Researcher: How does a binder grip a surface where aromatic rings and aliphatic side chains lie among acidic groups and exposed backbone? That is the problem at this site on a DUF4176 domain-containing protein from Bacillaceae.

The target sequence: MVKIEVEKETLLPIGSVVRFKSWEQLVMIYGRKQMDSKTKEEWDYVACYYPIGNISTEYNLFFNHEHVSEIVFTGYINDEEIKLSEDLKR

The starting nanobody: EVQLVESGGRLVRTGGSLRLSCAASGFTISSYLMGWFRQAPGKEREVVAAIGRSGSSPWHADFVKGRFTISRDNAKNTVYLQMNSLKPEDTAVYYCAAFGGRYGPGDSNYWGQGTQVTVSS

Here is the predicted structure of the unmutated complex.
């Protein structure tokens, strides 16, 4: 069997500010491929509300890339970020 | 039916105080991060204050810090905004909102209809 090529989704860099469909509120991504300790479920992103920030764990939320409807700001990308993003595709 | 209903907005003089209330029905606010927003004519809506689910970790925007205090009473299903040292710049419609819960678009974003605060010279 010839190896089947699977296109892996590239996650947004931390620092990105995004919006969900039907939400007015913006969120800022500060973590990726994070497990929620309550449900043991892994999520593409953990974020806080923009511009409030991550005041406490009560201010965080989890979501996946398909939930993003608008990218308002793309976070900083350098060689280190590129390397990490490739690792997180696994 | 889910509702957030703000009350307490009125005309006050510069330097005065007001207490806004936001009563929720149709859902329990105890699982929501709650906030107050305001919108002045011709301006975008801006966040004024927020408070964590348990009443811990209140947050206030810099332009109201020291003057406004958000609080919540989960037993009464109500959120408050104590507004002191009011300035004409605080004139706006004030909205209460329930932010989504812990899981992004899986939770609803609820908004009230607003209460008018007017601060005169």
């Amino acid at each position: 069997m010839v190896k089947i090529e699977v296109e892996k989704e590239t996650l947004l860099p931390i620092g990105s500010v995004v919006r969900f469909k039907s939400w007015e509120q913006l969120v800022m991504i500060y973590g990726r491929k994070q497990m929620d300790s309550k449900t043991k479920e892994e999520w593409d992103y953990v974020a806080c509300y923009y511009p409030i920030g991550n005041i406490s764990t009560e201010y965080n939320l989890f979501f996946n890339h398909e939930h993003v409807s608008e990218i308002v700001f793309t976070g900083y990308i350098n060689d280190e970020e590129i390397k990490l993003s490739e690792d997180l595709k696994r | 039916e889910v509702q957030l209903v703000e009350s307490g907005g009125r005309l006050v003089r510069t330097g005065g105080s007001l207490r806004l209330s936001c009563a929720a029905s149709g859902f329990t606010i105890s699982s929501y991060l709650m906030g107050w927003f305001r919108q002045a004519p011709g301006k975008e809506r801006e966040v004024v204050a927020a408070i964590g689910r348990s009443g811990s970790s209140p947050w206030h925007a810099d332009f109201v810090k020291g003057r406004f205090t958000i609080s919540r009473d989960n037993a009464k299903n109500t959120v408050y905004l104590q507004m002191n040292s009011l300035k004409p710049e605080d004139t706006a419609v004030y909205y209460c909102a329930a932010f989504g819960g812990r899981y992004g678009p899986g939770d609803s974003n609820y908004w009230g209809q607003g209460t008018q605060v007017t601060v005169s010279s």

Modeller: It has to cover the greasy patches while offering partners to the polar groups it buries. Initially, the binder's CDR2 meets target Ile52, Ile55, Ser56, Glu58 and Tyr59, while CDR3 lies against target aromatics including Trp23, Trp43, Tyr49 and Phe62. Framework Arg45 forms a salt bridge with target Glu24. All structures and binding effects here are computed, and none has been measured.

Researcher: True or false: with Gly104Asp in CDR3, the nanobody no longer binds as well as the starting design.

Modeller: False; it is predicted to bind about as well. Aspartate keeps glycine's backbone hydrogen bond to target Phe62, rests against target Trp43 and His67, and hydrogen-bonds to that histidine. The contacts don't explain why these additions bring no gain. Gly104 stays.

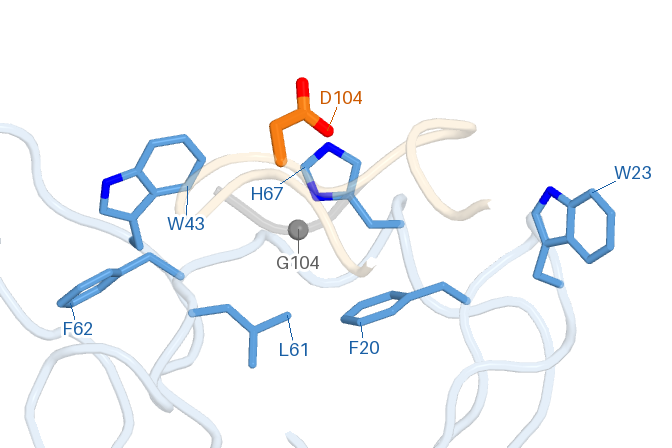
Gly104Asp, with the old residue gray, the new one orange, and target residues including Trp43, Phe62 and His67 blue. Only one of the repeated predictions is pictured each time, with dashes for its possible hydrogen bonds; the text counts only contacts that most of the models share.

Researcher: Hypothetically, would Ser31Asp + Gly100Pro + Gly101Pro make binding worse or better?

Modeller: Better, by prediction, and this becomes the best design so far. In CDR1, Asp31 grazes target Lys38, where serine had no lasting contact. In CDR3, position 100 loses its backbone hydrogen bond to target Tyr49, while Pro101 takes over from binder Arg102 in pairing with the backbone of target Phe62. Arg102 now lies against target Trp43, and binder Tyr103 against target Phe20 and Leu61. Replacing flexible glycines with prolines may lower the cost of ordering the loop, though no single substitution can take the credit.

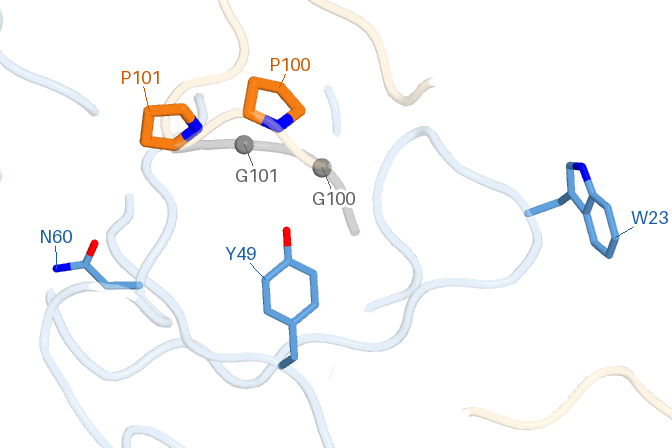
Gly100Pro and Gly101Pro with target Trp23, Tyr49 and Asn60.

Researcher: Is the interaction likely to be reinforced by Gly52Ala + Asp107Pro + Asn109Tyr?

Modeller: No, likely undermined severely, so all three are dropped. Binder Gly52 in CDR2 lightly touches target Glu58 and Tyr59, while Asp107 and Asn109 in CDR3 have no consistent partners. The variant has no reliable modelled placement on the target, so contacts cannot identify the culprit.

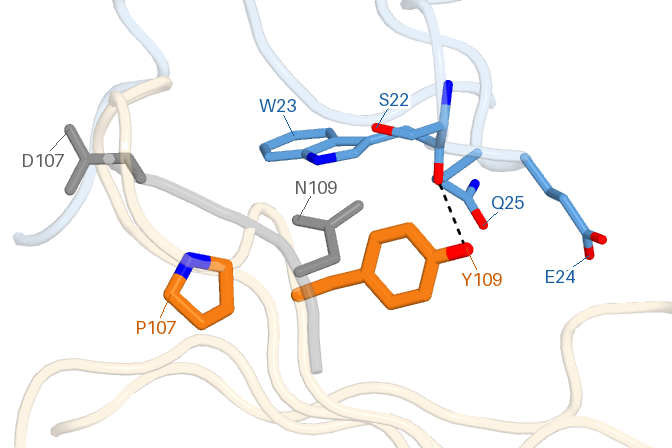
Asp107Pro and Asn109Tyr with target Ser22, Trp23, Glu24 and Gln25.

Researcher: Is binding impaired by Leu33Met in CDR1?

Modeller: No, it's predicted to be preserved. Methionine sits against target Tyr49 and Tyr59 just as leucine does, with a few contact shifts elsewhere. Either hydrophobic chain seems able to cover these rings, and Leu33 remains.

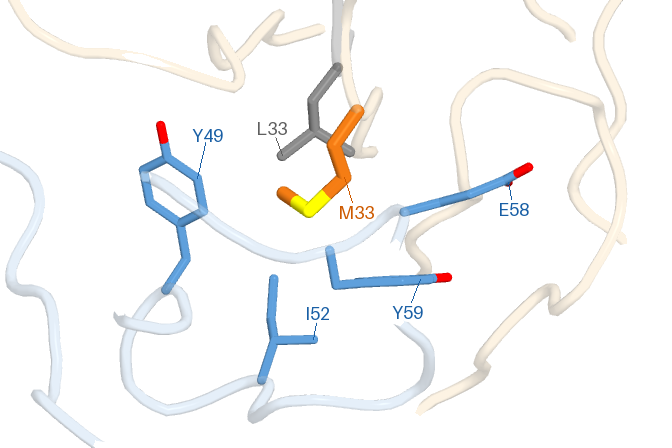
Leu33Met with target Tyr49, Ile52, Glu58 and Tyr59.

Researcher: True or false: with Gly52Asn, binding falls below that of the best design so far.

Modeller: True, it is predicted to bind far less well, and no dependable bound arrangement emerges. Glycine sits close to target Glu58 and Tyr59, so there may be no room for a side chain, or CDR2 may need backbone angles that favor glycine. Either could also explain the step containing Gly52Ala. Gly52 stays.

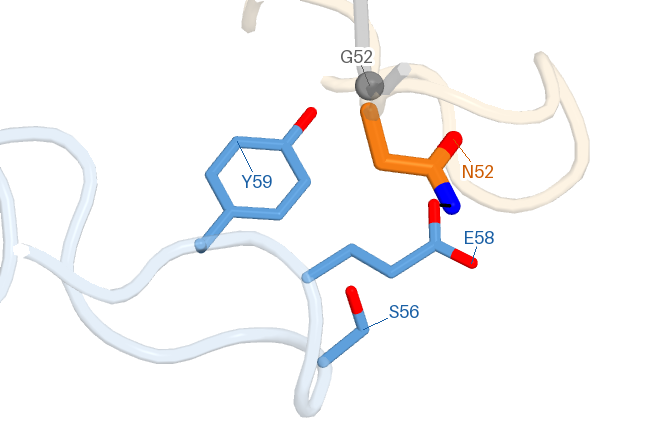
Gly52Asn with target Ser56, Glu58 and Tyr59.

Researcher: Would Ser57Thr in CDR2 make this a worse binder or a better one?

Modeller: Neither, in the predictions. Serine's hydrogen bond to target Ser56 gives way to packing against target Ile55 and Ser56, while the backbone bond and packing with target Tyr59 persist. The extra methyl group may offset the lost polar contact. Ser57 is retained.

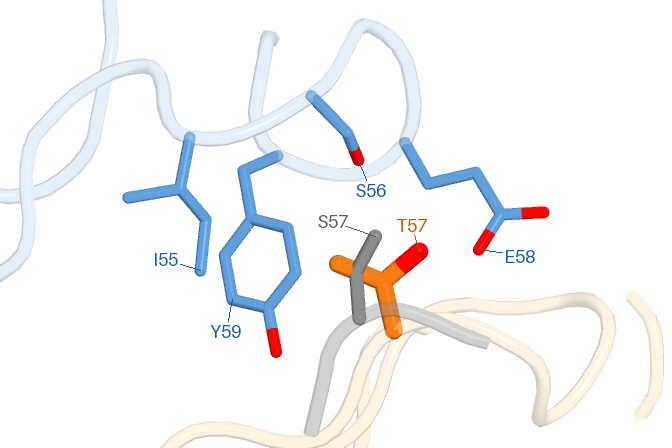
Ser57Thr with target Ile55, Ser56 and Tyr59.

Researcher: Is Trp59Tyr, also in CDR2, likely to reinforce the interaction?

Modeller: No, it likely leaves it as is. The smaller ring still covers target Ile52 and Ile55 and also meets the target's own Tyr59. Either aromatic face appears to suit this aliphatic patch, and the binder keeps Trp59.

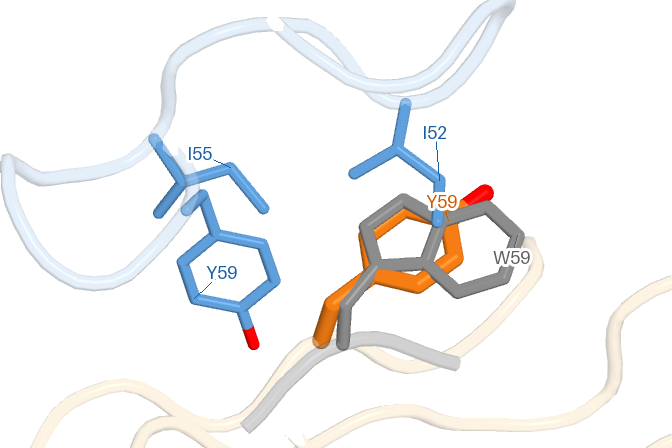
Binder Trp59Tyr with target Ile52, Ile55 and Tyr59.

Researcher: Is binding impaired by Leu33Ile + Pro100Glu + Arg102Lys?

Modeller: Yes, heavily impaired in the model, and the set is discarded. Ile33 keeps target Tyr59 but loses Tyr49. Glu100, like proline, makes only glancing contacts, now with target Trp23 and Leu61. Lys102 gives up arginine's salt bridge to target Asp36 and its packing against target Thr39, Trp43 and Phe62. Lost packing and a carboxylate near hydrophobic groups could both be costly, but this step cannot separate them.

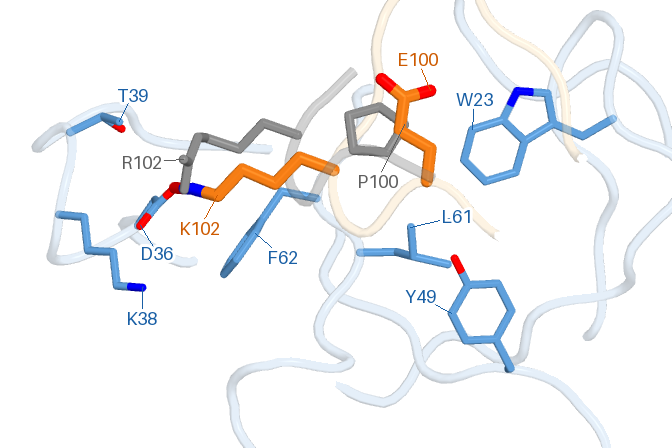
Pro100Glu and Arg102Lys with target residues including Trp23, Asp36, Thr39 and Leu61.

Researcher: True or false: Arg53Lys + Trp59Met weakens binding.

Modeller: True, predicted binding is much weaker, with no trustworthy placement, so neither is kept. Binder Arg53 lies against target Glu58 and hydrogen-bonds with it, and Trp59 covers the two target isoleucines. Lysine preserves the charge without arginine's flat, hydrogen-bonding end, and methionine is greasy without being a ring. Either difference might matter.

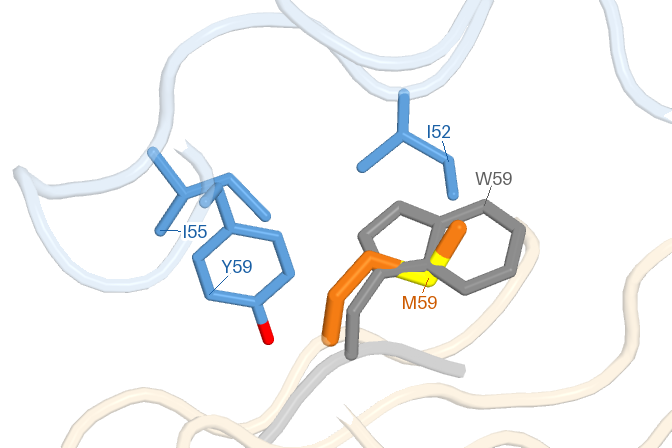
Trp59Met with target Ile52, Ile55 and Tyr59.

Researcher: Hypothetically, would Gly52Ile + Pro101Ile make binding worse or better?

Modeller: Far worse, by prediction, and both are dropped. The complex is too uncertain to show whether position 101 still bonds to the backbone of target Phe62. Crowding at binder position 52 would fit the Gly52Asn result, although Ile101 may contribute.

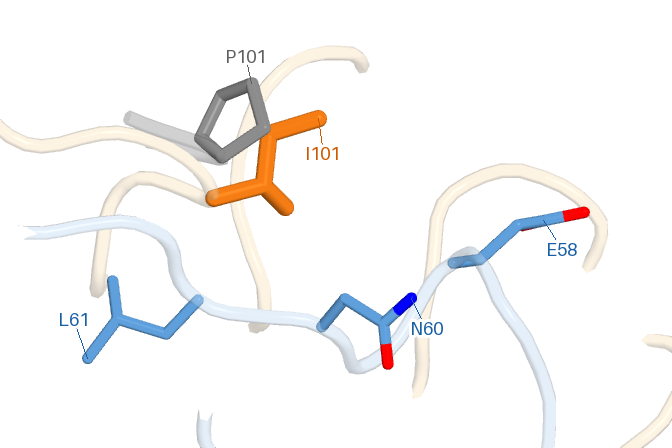
Pro101Ile with target Glu58, Asn60 and Leu61.

Researcher: Is the interaction likely to be reinforced by Phe99Val + Asn109Leu in CDR3?

Modeller: No, likely undermined badly, and neither carries forward. Binder Phe99 rests on target Gln25 and Tyr49, whereas Asn109 has no stable contact. Valine, short and branched near the backbone, may fill that space poorly, but with two substitutions and no credible bound structure, that is tentative.

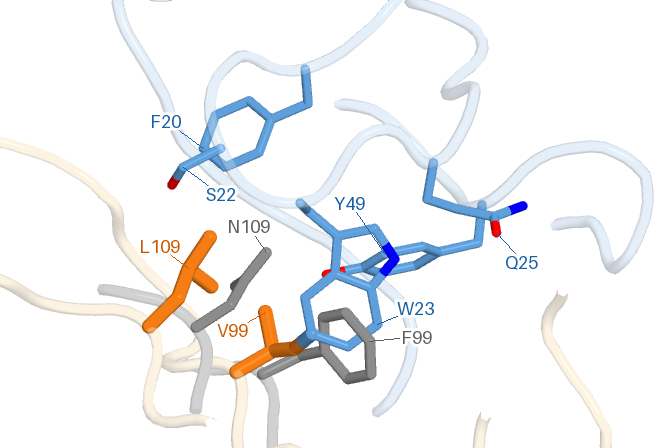
Phe99Val and Asn109Leu with target residues including Trp23, Gln25 and Tyr49.

Researcher: Does Arg102Lys + Asn109Asp impair binding?

Modeller: No, it's expected to be preserved. Lys102 retains only the packing against target Trp43, losing the salt bridge to target Asp36, and Asp109 just brushes target Trp23. Unless aspartate compensates, that bridge seems dispensable, which points toward Leu33Ile or Pro100Glu in the earlier loss involving Lys102. The best design so far is unchanged.

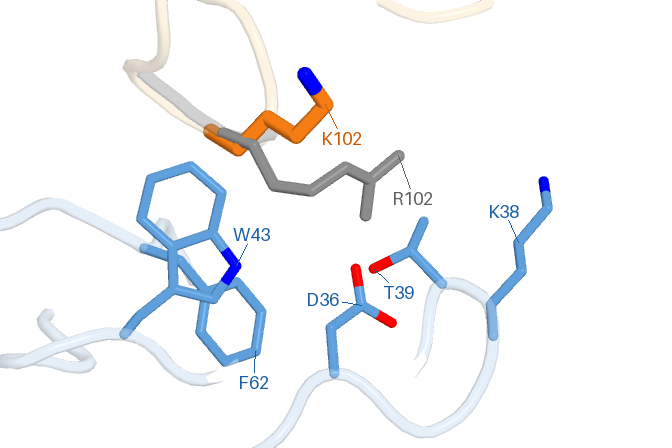
Arg102Lys with target Asp36, Thr39, Trp43 and Phe62.

Researcher: True or false: with Phe99Leu + Asp107Ser, the nanobody no longer binds as well.

Modeller: False; it is predicted to bind better, and both carry forward. Leu99 keeps the contact with target Tyr49, though here not Gln25, and position 107 has no steady partner before or after. Binder Pro100 gains packing on target Trp23 and a backbone hydrogen bond to Tyr49, while framework Val47 meets target Ile52. The smaller leucine may let its neighbors settle closer, but removing the charge at 107 could also help.

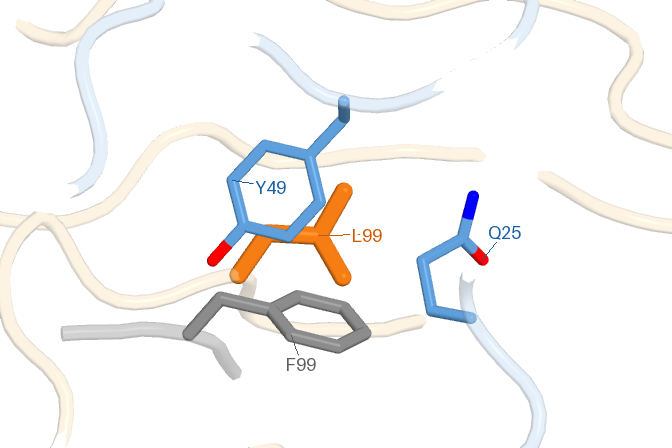
Phe99Leu with target Gln25 and Tyr49.

Researcher: Would Asn109Glu make that design worse at binding or better?

Modeller: Better in the model, making it the best design so far. Asparagine at this point rests only on target Trp23. Glutamate keeps that contact, adds target Glu24, and hydrogen-bonds to the backbone of target Glu24 and Gln25. Framework Trp111 also comes against Glu24. An acid beside an acid looks unpromising, but the longer chain probably brings its carboxylate to backbone NH groups that asparagine, or the earlier aspartate, does not reach.

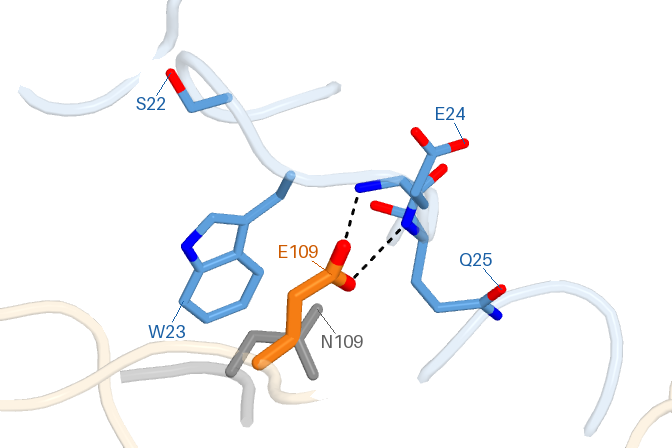
Asn109Glu with target Ser22, Trp23, Glu24 and Gln25.

Researcher: Is the interaction likely to be reinforced by Leu99Ile?

Modeller: No, likely undermined sharply, so Leu99 stays. In the best design so far, leucine touches target Gln25 and Tyr49; isoleucine keeps only Tyr49. Binder Val47, Glu109 and Trp111 also lose packing against target Pro51, Glu24 and Gln25, respectively. These side chains are isomers, so shape is the probable cause: branching next to the backbone may disturb the surrounding fit, as it might with valine.

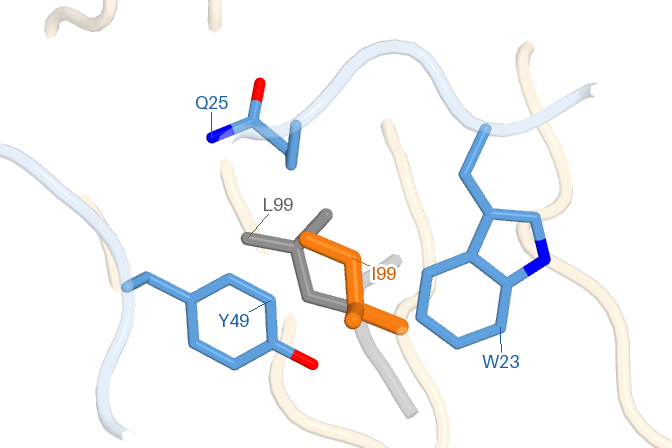
Leu99Ile with target Trp23, Gln25 and Tyr49.

Researcher: Is binding impaired by Pro100Asn?

Modeller: Yes, greatly impaired, by prediction, and Pro100 remains. Asparagine makes the same contacts with target Trp23 and Tyr49, but the backbone bond to target Phe62 slips from binder Pro101 back to Arg102, as in the starting design with its glycines. Arg102 leaves target Trp43, and binder Ala50 loses its hydrogen bond to target Tyr59. Proline's value may lie in holding the loop in register.

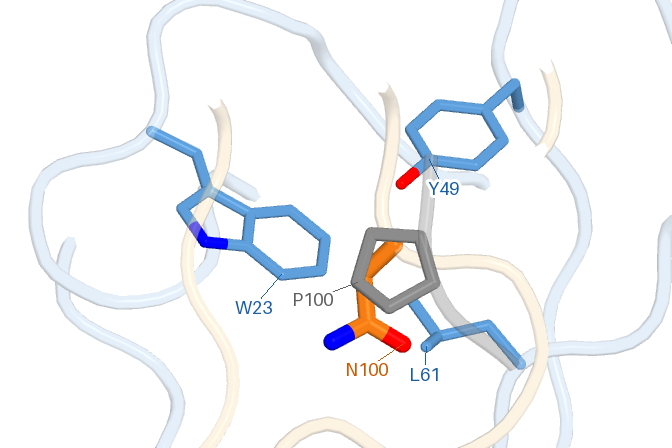
Pro100Asn with target Trp23, Tyr49 and Leu61.

Researcher: True or false: Ser108Lys in CDR3 reduces binding.

Modeller: False; modelled binding is about the same. Serine only skims target Trp23, and lysine finds no lasting partner, so this position seems peripheral. Ser108 is kept.

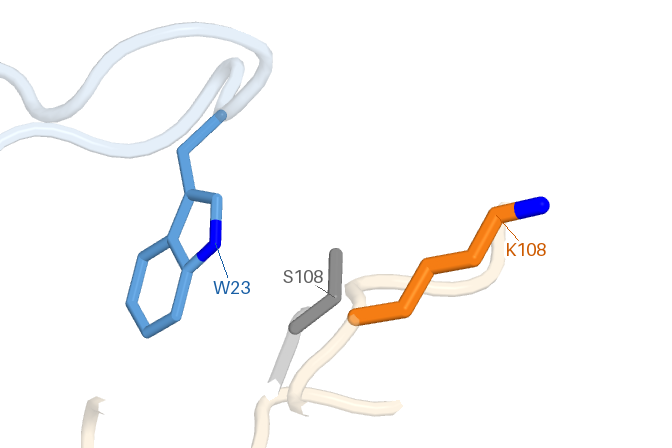
Ser108Lys with target Trp23.

Researcher: Hypothetically, would Pro101Ser make binding worse or better?

Modeller: Neither, according to the prediction, so Pro101 stays. Serine makes the same backbone hydrogen bond to target Phe62. That bond needs no particular side chain, and with Pro100 in place a second ring appears unnecessary.

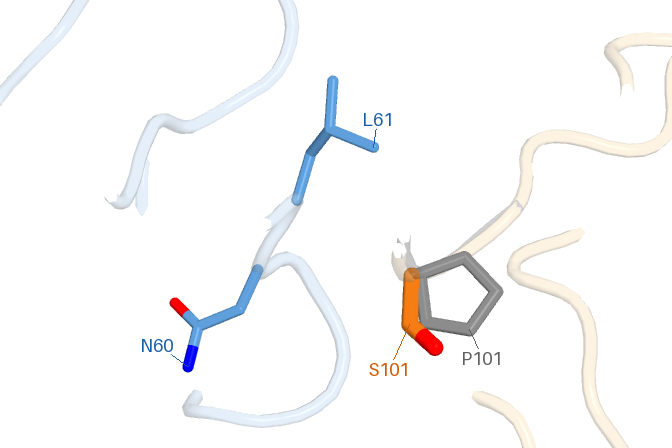
Pro101Ser with target Asn60 and Leu61.

Researcher: Which design comes out best overall?

Modeller: The one carrying Ser31Asp + Phe99Leu + Gly100Pro + Gly101Pro + Asp107Ser + Asn109Glu. It is predicted to bind far better than the start, and its interface is modelled with confidence.

Its sequence: EVQLVESGGRLVRTGGSLRLSCAASGFTISDYLMGWFRQAPGKEREVVAAIGRSGSSPWHADFVKGRFTISRDNAKNTVYLQMNSLKPEDTAVYYCAALPPRYGPGSSEYWGQGTQVTVSS

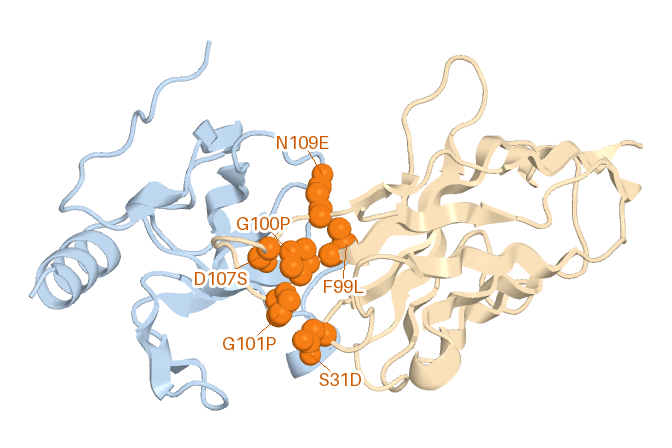
The whole final complex, with the target pale blue, the binder pale orange, and side chains that differ from the start as orange spheres.

Researcher: What does this target want from a binder?

Modeller: In CDR3, the predictions favor leucine at 99 against target Gln25 and Tyr49, proline at 100 beside target Trp23, and glutamate at 109 reaching the backbone of target Glu24 and Gln25. Binder positions 101 and 103 pair with the backbone of target Phe62, with proline or serine serving at 101, while Tyr103 nestles among target Phe20, Trp23 and His67.

Elsewhere in the binder, they favor glycine at 52, tryptophan or tyrosine at 59 over the target's isoleucines, and leucine or methionine at 33 against its tyrosines. Binder Arg53 and Ser54 hold target Glu58, and framework Phe37, Arg45, Val47 and Trp111 extend the interface, though none of these is varied alone.

The clearest things to avoid are asparagine at 52 or 100 and isoleucine at 99. Combined substitutions also cast suspicion on other side chains at 52, valine at 99 and glutamate at 100. Extra contacts alone need not improve predicted binding; this site seems to reward side chains that fit while preserving the shape of the loops.